The target is a DUF1667 domain-containing protein.

Target sequence: MVDVEEIDLKNVNLEKYDKKVGDSKDFVCVICPNSCRLHVEVGPTGEVDVQGYQCKRGFEYGIQEFLQPIRMLITTMKIENGVLPVIPVRSNKEVPRERIFDAIEVVNQTVAQAPVKMGDILVDNLLDLGIHVIASRDMEAK

Starting minibinder: PEYTYVPFDGYNLAVDEDGNVYLYDPNSGVPFPLSYYEVSEMFQGLPREFDEDTNTVTITDDYGNELTFKRQ

Structure prediction before any mutation:
């Protein structure tokens, strides 16, 4: 994940993020209802420029989405001895977009054991990312 | 309520006639509601179009599938 507060936008390691001078992309910010139209580009000297944001969170969204897209994992997991056969789960942090299908596969191969409390870690250190899959709700045992 | 099954961007989802979105387990048929914000977090960066008349958002995955849900 990108640390936007510590990144030097005038001296971005373009090769690390597979970017080059002239790369650009437009986004619609999803942080709040304003739905700002963002434009992010790599300028002639390699600087990263962000336009169209109205807040710090929108600025950070644009940078993150341009350099390294991330997504919350939100899905279901099989559970044994529960009042329902499946439980909703989510990651405790955003997962790199390119790892999401692998993450879903890990969850699909996992079976939790009721009872479970909301926030319980059901997958520790998902894909060695330092990210956990946690229960989104309580699940009582049968 | 009636659900329409929507496989979208690798997830198994369902949508009801009011535009509410659910996680949907195809093996058990159990739905779990998703908030507007949860759907937005799952699919950030996908192309989206807003319809102010119906107060809905339509997003498109890499395969051209569309998901339309009520904006909250």
């Amino acid at each position: 994940m990108v640390d936007v507060e510590e990144i030097d936008l005038k001296n971005v390691n373009l090769e690390k993020y597979d970017k080059k001078v002239g790369d650009s992309k437009d986004f619609v910010c999803v942080i709040c209802p304003n739905s700002c139209r963002l434009h992010v580009e790599v300028g002639p000297t390699g600087e990263v420029d962000v336009q169209g944001y109205q807040c710090k969170r929108g600025f950070e969204y644009g940078i993150q989405e341009f350099l390294q897209p991330i997504r919350m994992l939100i899905t279901t997991m099989k559970i044994e001895n529960g009042v329902l056969p499946v439980i909703p789960v989510r990651s405790n942090k955003e997962v790199p977009r390119e790892r999401i299908f692998d993450a879903i596969e890990v969850v699909n191969q996992t079976v939790a054991q009721a009872p479970v409390k909301m926030g319980d870690i059901l997958v520790d250190n998902l894909l060695d990312l330092g990210i956990h899959v946690i229960a989104s709700r309580d699940m009582e045992a049968k | 309520p009636e659900y329409t099954y929507v496989p979208f961007d690798g997830y198994n989802l369902a949508v009801d006639e009011d535009g509410n979105v659910y996680l949907y387990d195809p093996n058990s048929g159990v739905p779990f509601p998703l908030s507007y914000y949860e759907v937005s977090e799952m699919f950030q960066g996908l192309p989206r179009e807003f319809d102010e008349d119906t107060n809905t958002v339509t997003i498109t995955d890499d395969y051209g599938n569309e998901l339309t849900f009520k904006r909250q």

Every structure and binding outcome here is a computed prediction, with no experimental measurement behind it.

Problem: Are E41A and Q44E together predicted to make the starting design a weaker binder?

Solution: Yes, a far weaker one is predicted. The binder's helical Glu41 originally rests against target Met72 and forms a salt bridge with Arg90, while its loop residue Gln44 contacts target Tyr61 and Arg71 and hydrogen-bonds to the Ile70 backbone. The variant cannot be placed reliably on the target, and neither mutation can be blamed alone. The starting design remains the template, the best design so far, on which each trial builds.

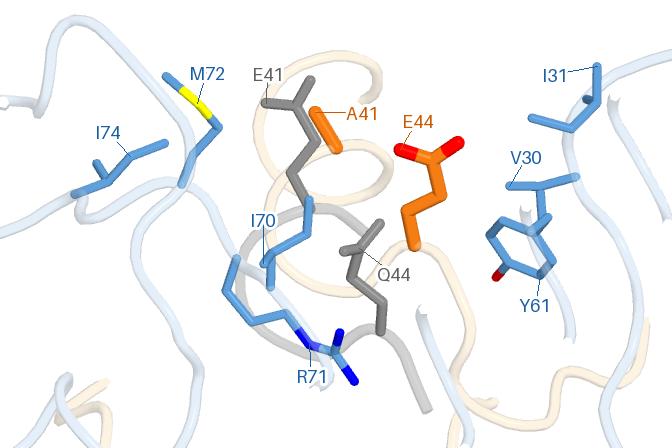
Q44E and E41A near target Tyr61, Ile70, Arg71 and Met72, with old side chains in gray, new ones in orange and target residues in blue. Only one of the repeated predictions is pictured each time, with dashes for its possible hydrogen bonds; the text counts only contacts that most of the models share.

Problem: Does F50L weaken binding?

Solution: No, predicted binding looks unaffected. Phe50, on the binder's fifth strand, leans on target Val28, whereas the smaller leucine finds no lasting partner. That contact seems to add little. The template keeps Phe50.

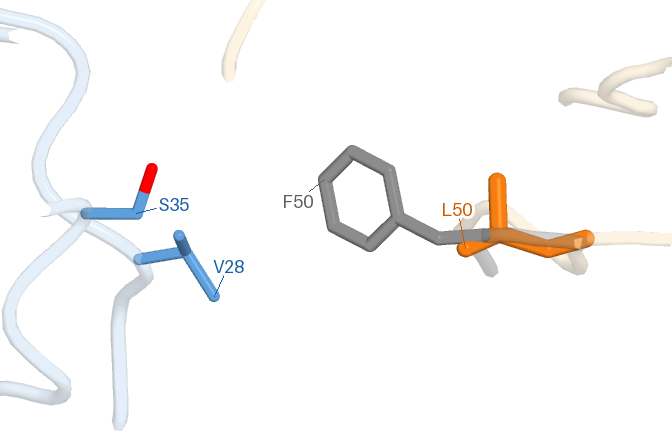
F50L beside target Val28 and Ser35.

Problem: Would one expect the E41D variant to bind less well than the template?

Solution: Yes, weaker binding is predicted. Aspartate loses the salt bridge to target Arg90 and only grazes Met72, while binder Gln44 and Phe50 also lose contacts. Being shorter and less suited to a helix, aspartate may unsettle this stretch of the binder. Glu41 stays.

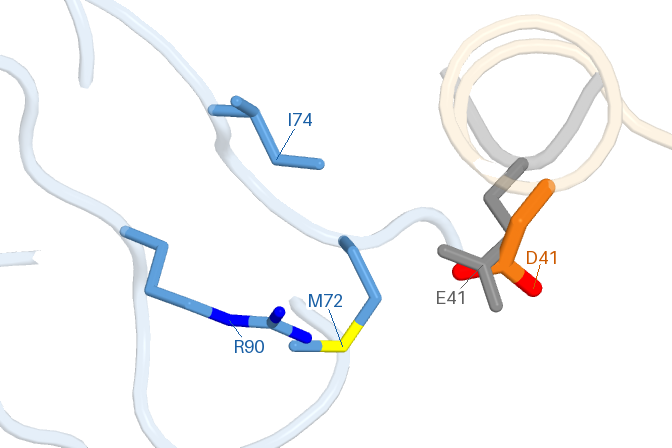
E41D with target Met72, Ile74 and Arg90.

Problem: How does Q44R fare compared with the template?

Solution: It fares better in the prediction. Binder Arg44 gives up glutamine's hydrogen bond to the target's Ile70 backbone, but lies against Tyr61, Ile70 and Arg71 and adds salt bridges to Glu65 and Glu94. A long, positive side chain reaching two acids plausibly outweighs the packing lost elsewhere, at target Val86 and Met72. Q44R joins the template.

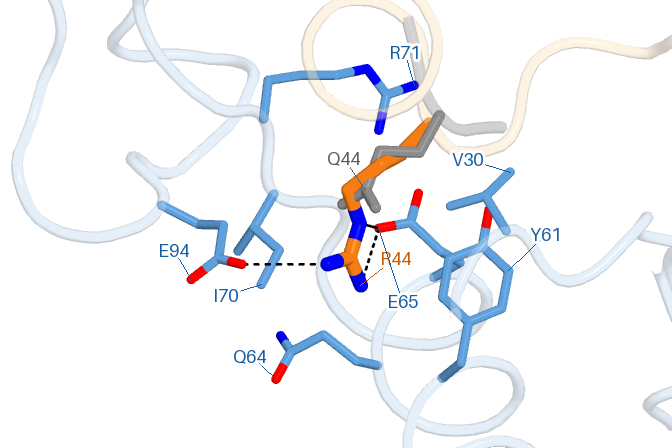
Q44R among target Tyr61, Glu65, Ile70, Arg71 and Glu94.

Problem: E41R: keep or toss, binding-wise?

Solution: Either, since computed binding is about the same. In this template, binder Glu41 sits near the like charge of target Glu94. Arginine removes that pairing and retains the backbone hydrogen bond to target Met72, so charge here seems to matter little. The template is unchanged.

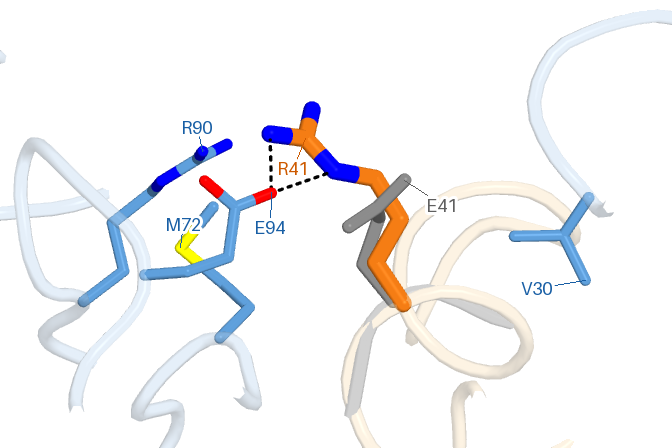
E41R near target Met72, Arg90 and Glu94.

Problem: Do F32Y and F43Y together improve binding?

Solution: No, the pair is predicted to bind far worse. Phe32, on the binder's fourth strand, nestles against target Thr76, Leu84, Val86 and Pro88, while the binder's helical Phe43 just brushes target Arg71. With a hydroxyl on each ring, no dependable bound arrangement emerges. This trial cannot separate the two mutations, and neither is kept.

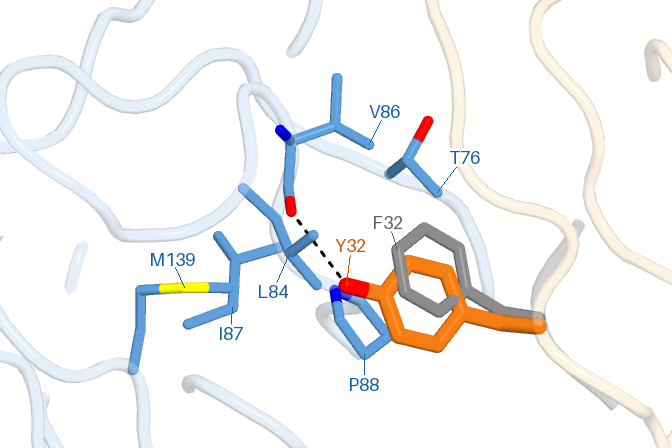
F32Y with target Thr76, Leu84, Val86 and Pro88.

Problem: Is S35T expected to make this a weaker binder?

Solution: Not weaker, just equivalent in the prediction. Neither serine nor threonine at this binder loop position holds a steady contact with the target, which probably explains why an extra methyl group goes unnoticed. The template keeps serine.

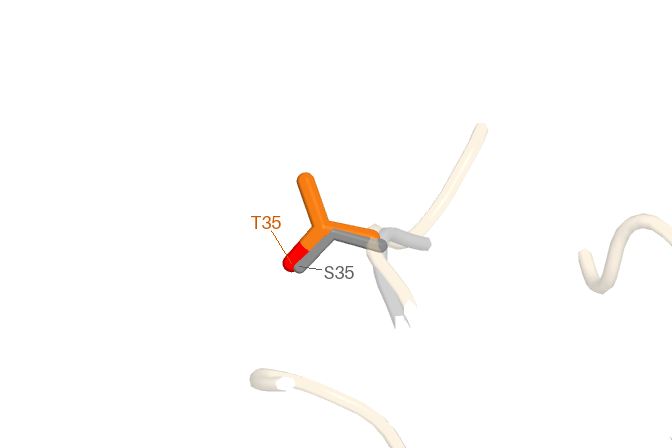
S35T, with no target residue close enough to be drawn.

Problem: Does S40E weaken binding?

Solution: No, it strengthens predicted binding. On the binder's helix, both serine and glutamate lie against target Val30, and neighbouring binder Glu41 now regains its packing with target Met72. Glutamate favors helices more than serine does and may steady this one, though the contacts explain little. S40E is carried forward.

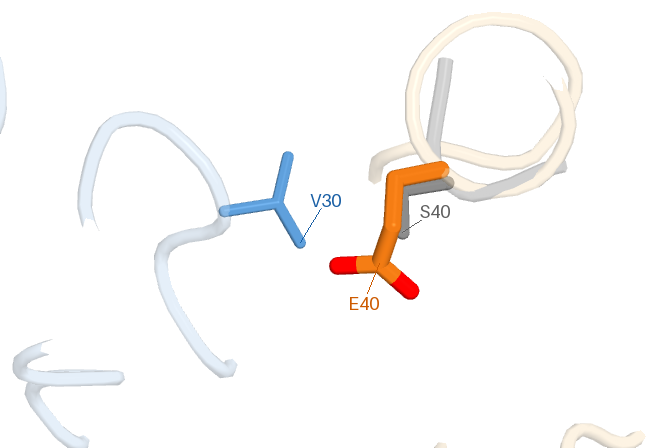
S40E beside target Val30.

Problem: Is the E38M variant expected to bind less well than the template?

Solution: Yes, much weaker binding is predicted. In the template, helical Glu38 sits against target Ile74 and forms a salt bridge with Arg90. Methionine offers length but no charge, and the variant has no reliable placement on the target. The carboxylate may therefore matter, and Glu38 stays.

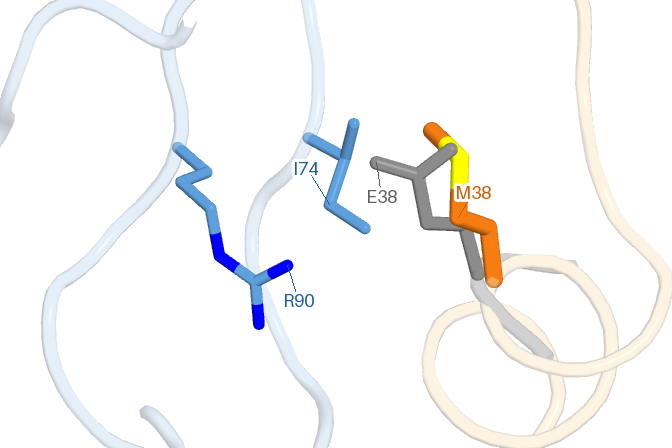
E38M laid onto the earlier design's pose, with target Ile74 and Arg90.

Problem: How does the combination of E41K and F50V fare against the template?

Solution: It is predicted to fare about equally. Binder Lys41 keeps the backbone hydrogen bond to target Met72, but loses the packing there and faces Arg90 with a like charge in place of a salt bridge. Binder Val50 lets go of target Val28. New contacts from binder Asp25 and Arg48 may compensate, although both mutated positions have already tolerated changes. The template stands.

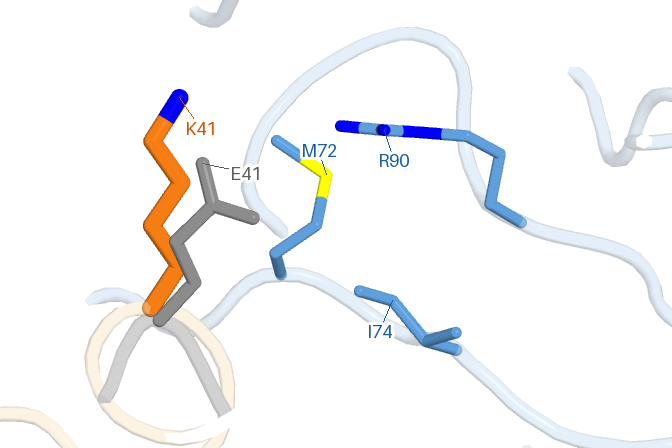
E41K with target Met72, Ile74 and Arg90.

Problem: Does F43Y on its own make the design bind better?

Solution: No, modelled binding is far worse. Either ring only skims target Arg71, and binder Phe50 even gains a contact with target Ser35, so the contacts do not explain the drop. Perhaps the hydroxyl disturbs the binder's own packing. F43Y could account for the earlier setback alongside F32Y, and it is dropped.

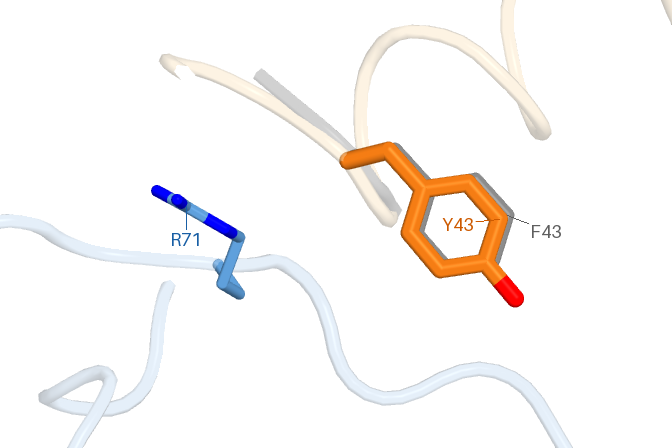
F43Y beside target Arg71.

Problem: Is L23W expected to make this a weaker binder?

Solution: Yes, a weaker binder is predicted. Leu23, on the binder's third strand, spans target Ile74, Thr75 and Thr76. Tryptophan keeps both threonines but loses Ile74, despite new contacts elsewhere from binder Arg48 and Phe50. Its broad, rigid ring probably fits this target strand less well. Leu23 stays.

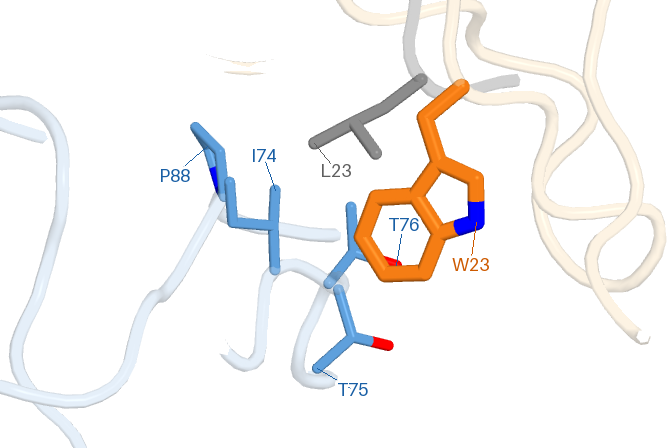
L23W with target Ile74, Thr75, Thr76 and Pro88.

Problem: Do D25E and F32S together weaken binding?

Solution: Yes, they are predicted to. Binder Ser32 scarcely reaches target Thr76, giving up phenylalanine's packing there and on Leu84, Val86 and Pro88. On the binder's third strand, position 25 makes only glancing contacts with either acid. Uncovering the hydrophobic patch is a plausible cause, but neither mutation is tested alone. Both are discarded.

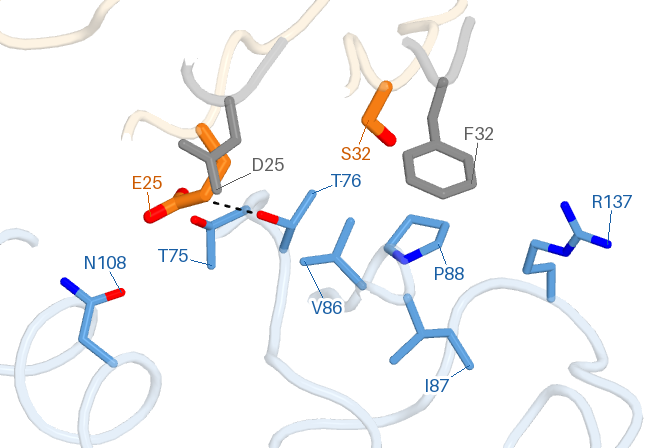
F32S and D25E near target Thr76, Val86, Pro88 and Asn108.

Problem: Would one expect F32Y with E41R to bind less well than the template?

Solution: No, better binding is expected. Binder Tyr32 keeps target Thr76, Val86 and Pro88, trades Leu84 for Ile87 and Arg137, and hydrogen-bonds to the Val86 backbone. Binder Asp25 and Val30 also settle onto target Val86. Binder Arg41 holds target Met72 but loses the Arg90 salt bridge. E41R alone is neutral on an earlier template, which points toward the tyrosine without isolating it. Both mutations enter the template.

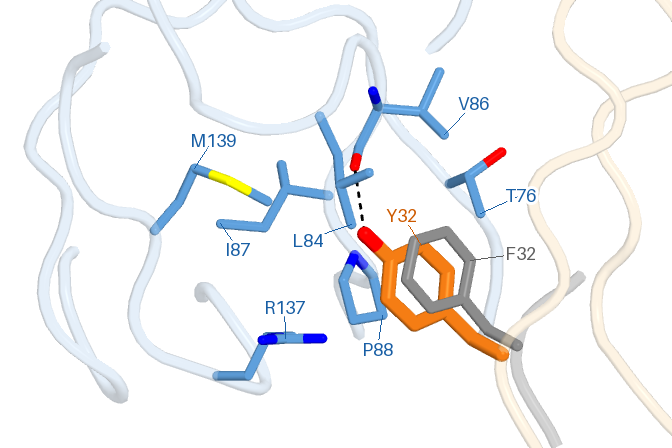
F32Y among target Thr76, Val86, Ile87, Pro88 and Arg137.

Problem: How does F43L fare compared with the template?

Solution: It fares worse in the prediction. Leucine, like phenylalanine, hardly meets target Arg71. Elsewhere, binder Tyr11 loses target Leu73 and Thr75, while binder Tyr32 and Phe50 gain contacts. These scattered shifts suggest that Phe43 helps set the binder's shape, and the template retains it.

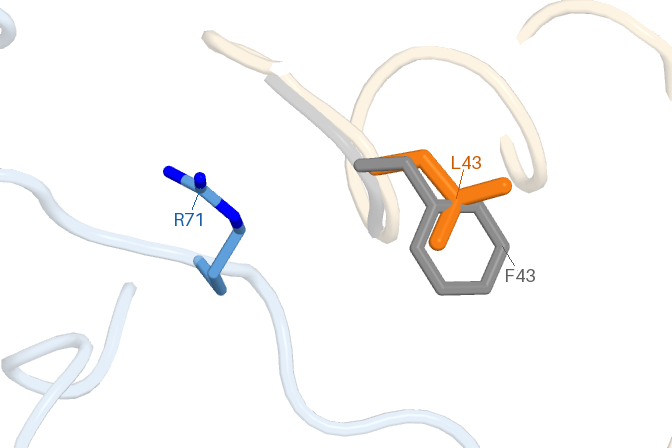
F43L beside target Arg71.

Problem: E38A: keep or toss?

Solution: Toss, as predicted binding worsens greatly. Binder Glu38 rests on target Ile74, which alanine can hardly reach. Glu38 has no salt bridge to target Arg90 in this template, so that bond cannot be the whole story. Since methionine also does badly, reach and polarity may both count.

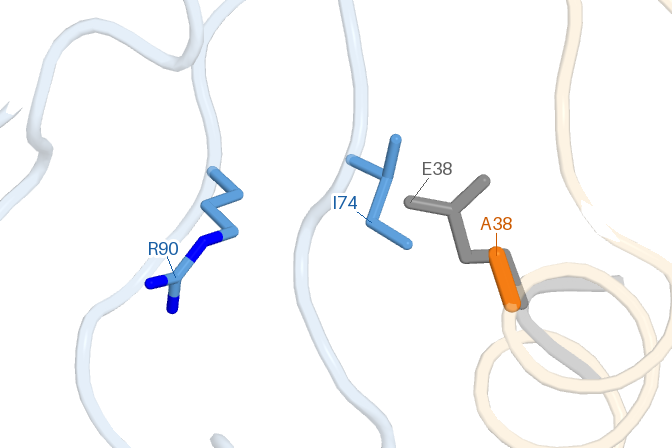
E38A with target Ile74 and Arg90.

The best design overall carries F32Y, S40E, E41R and Q44R, and is predicted to bind far better than the starting design.

Final sequence: PEYTYVPFDGYNLAVDEDGNVYLYDPNSGVPYPLSYYEVERMFRGLPREFDEDTNTVTITDDYGNELTFKRQ

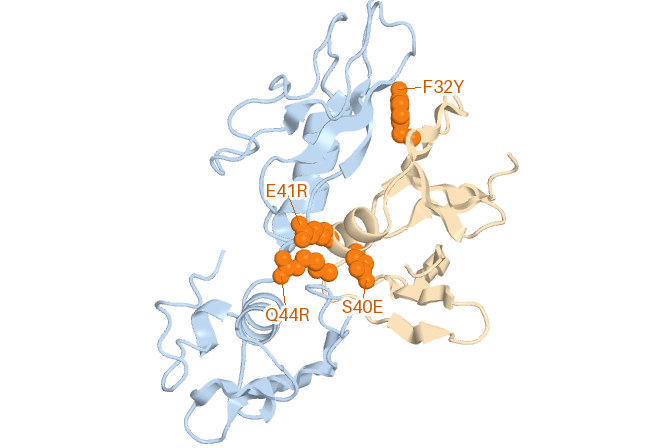
The whole final complex, with the target in pale blue, the binder in pale orange and side chains that differ from the start as orange spheres.

The predictions favor a binder that covers the target's strand from Ile74 to Thr76 and the hydrophobic patch around Val86 and Pro88. Binder Leu23 and Glu38 lie on that strand, along with the unmutated Tyr11 and Met42. The patch appears to suit an aromatic ring at binder position 32, where tyrosine can also bond to the target's backbone. Binder position 44 does best with a long, positive arginine reaching target Glu65 and Glu94.

Along the binder's helix, the predictions favor glutamate at 38 and 40, and phenylalanine at 43 despite its minimal target contact. Position 41 accepts long side chains of either charge while its backbone bonds to target Met72, and binder positions 35 and 50 tolerate the substitutions tried.

The changes they disfavor are tryptophan at 23, methionine or alanine at 38, aspartate at 41, and tyrosine or leucine at 43, along with the pairs E41A with Q44E and D25E with F32S.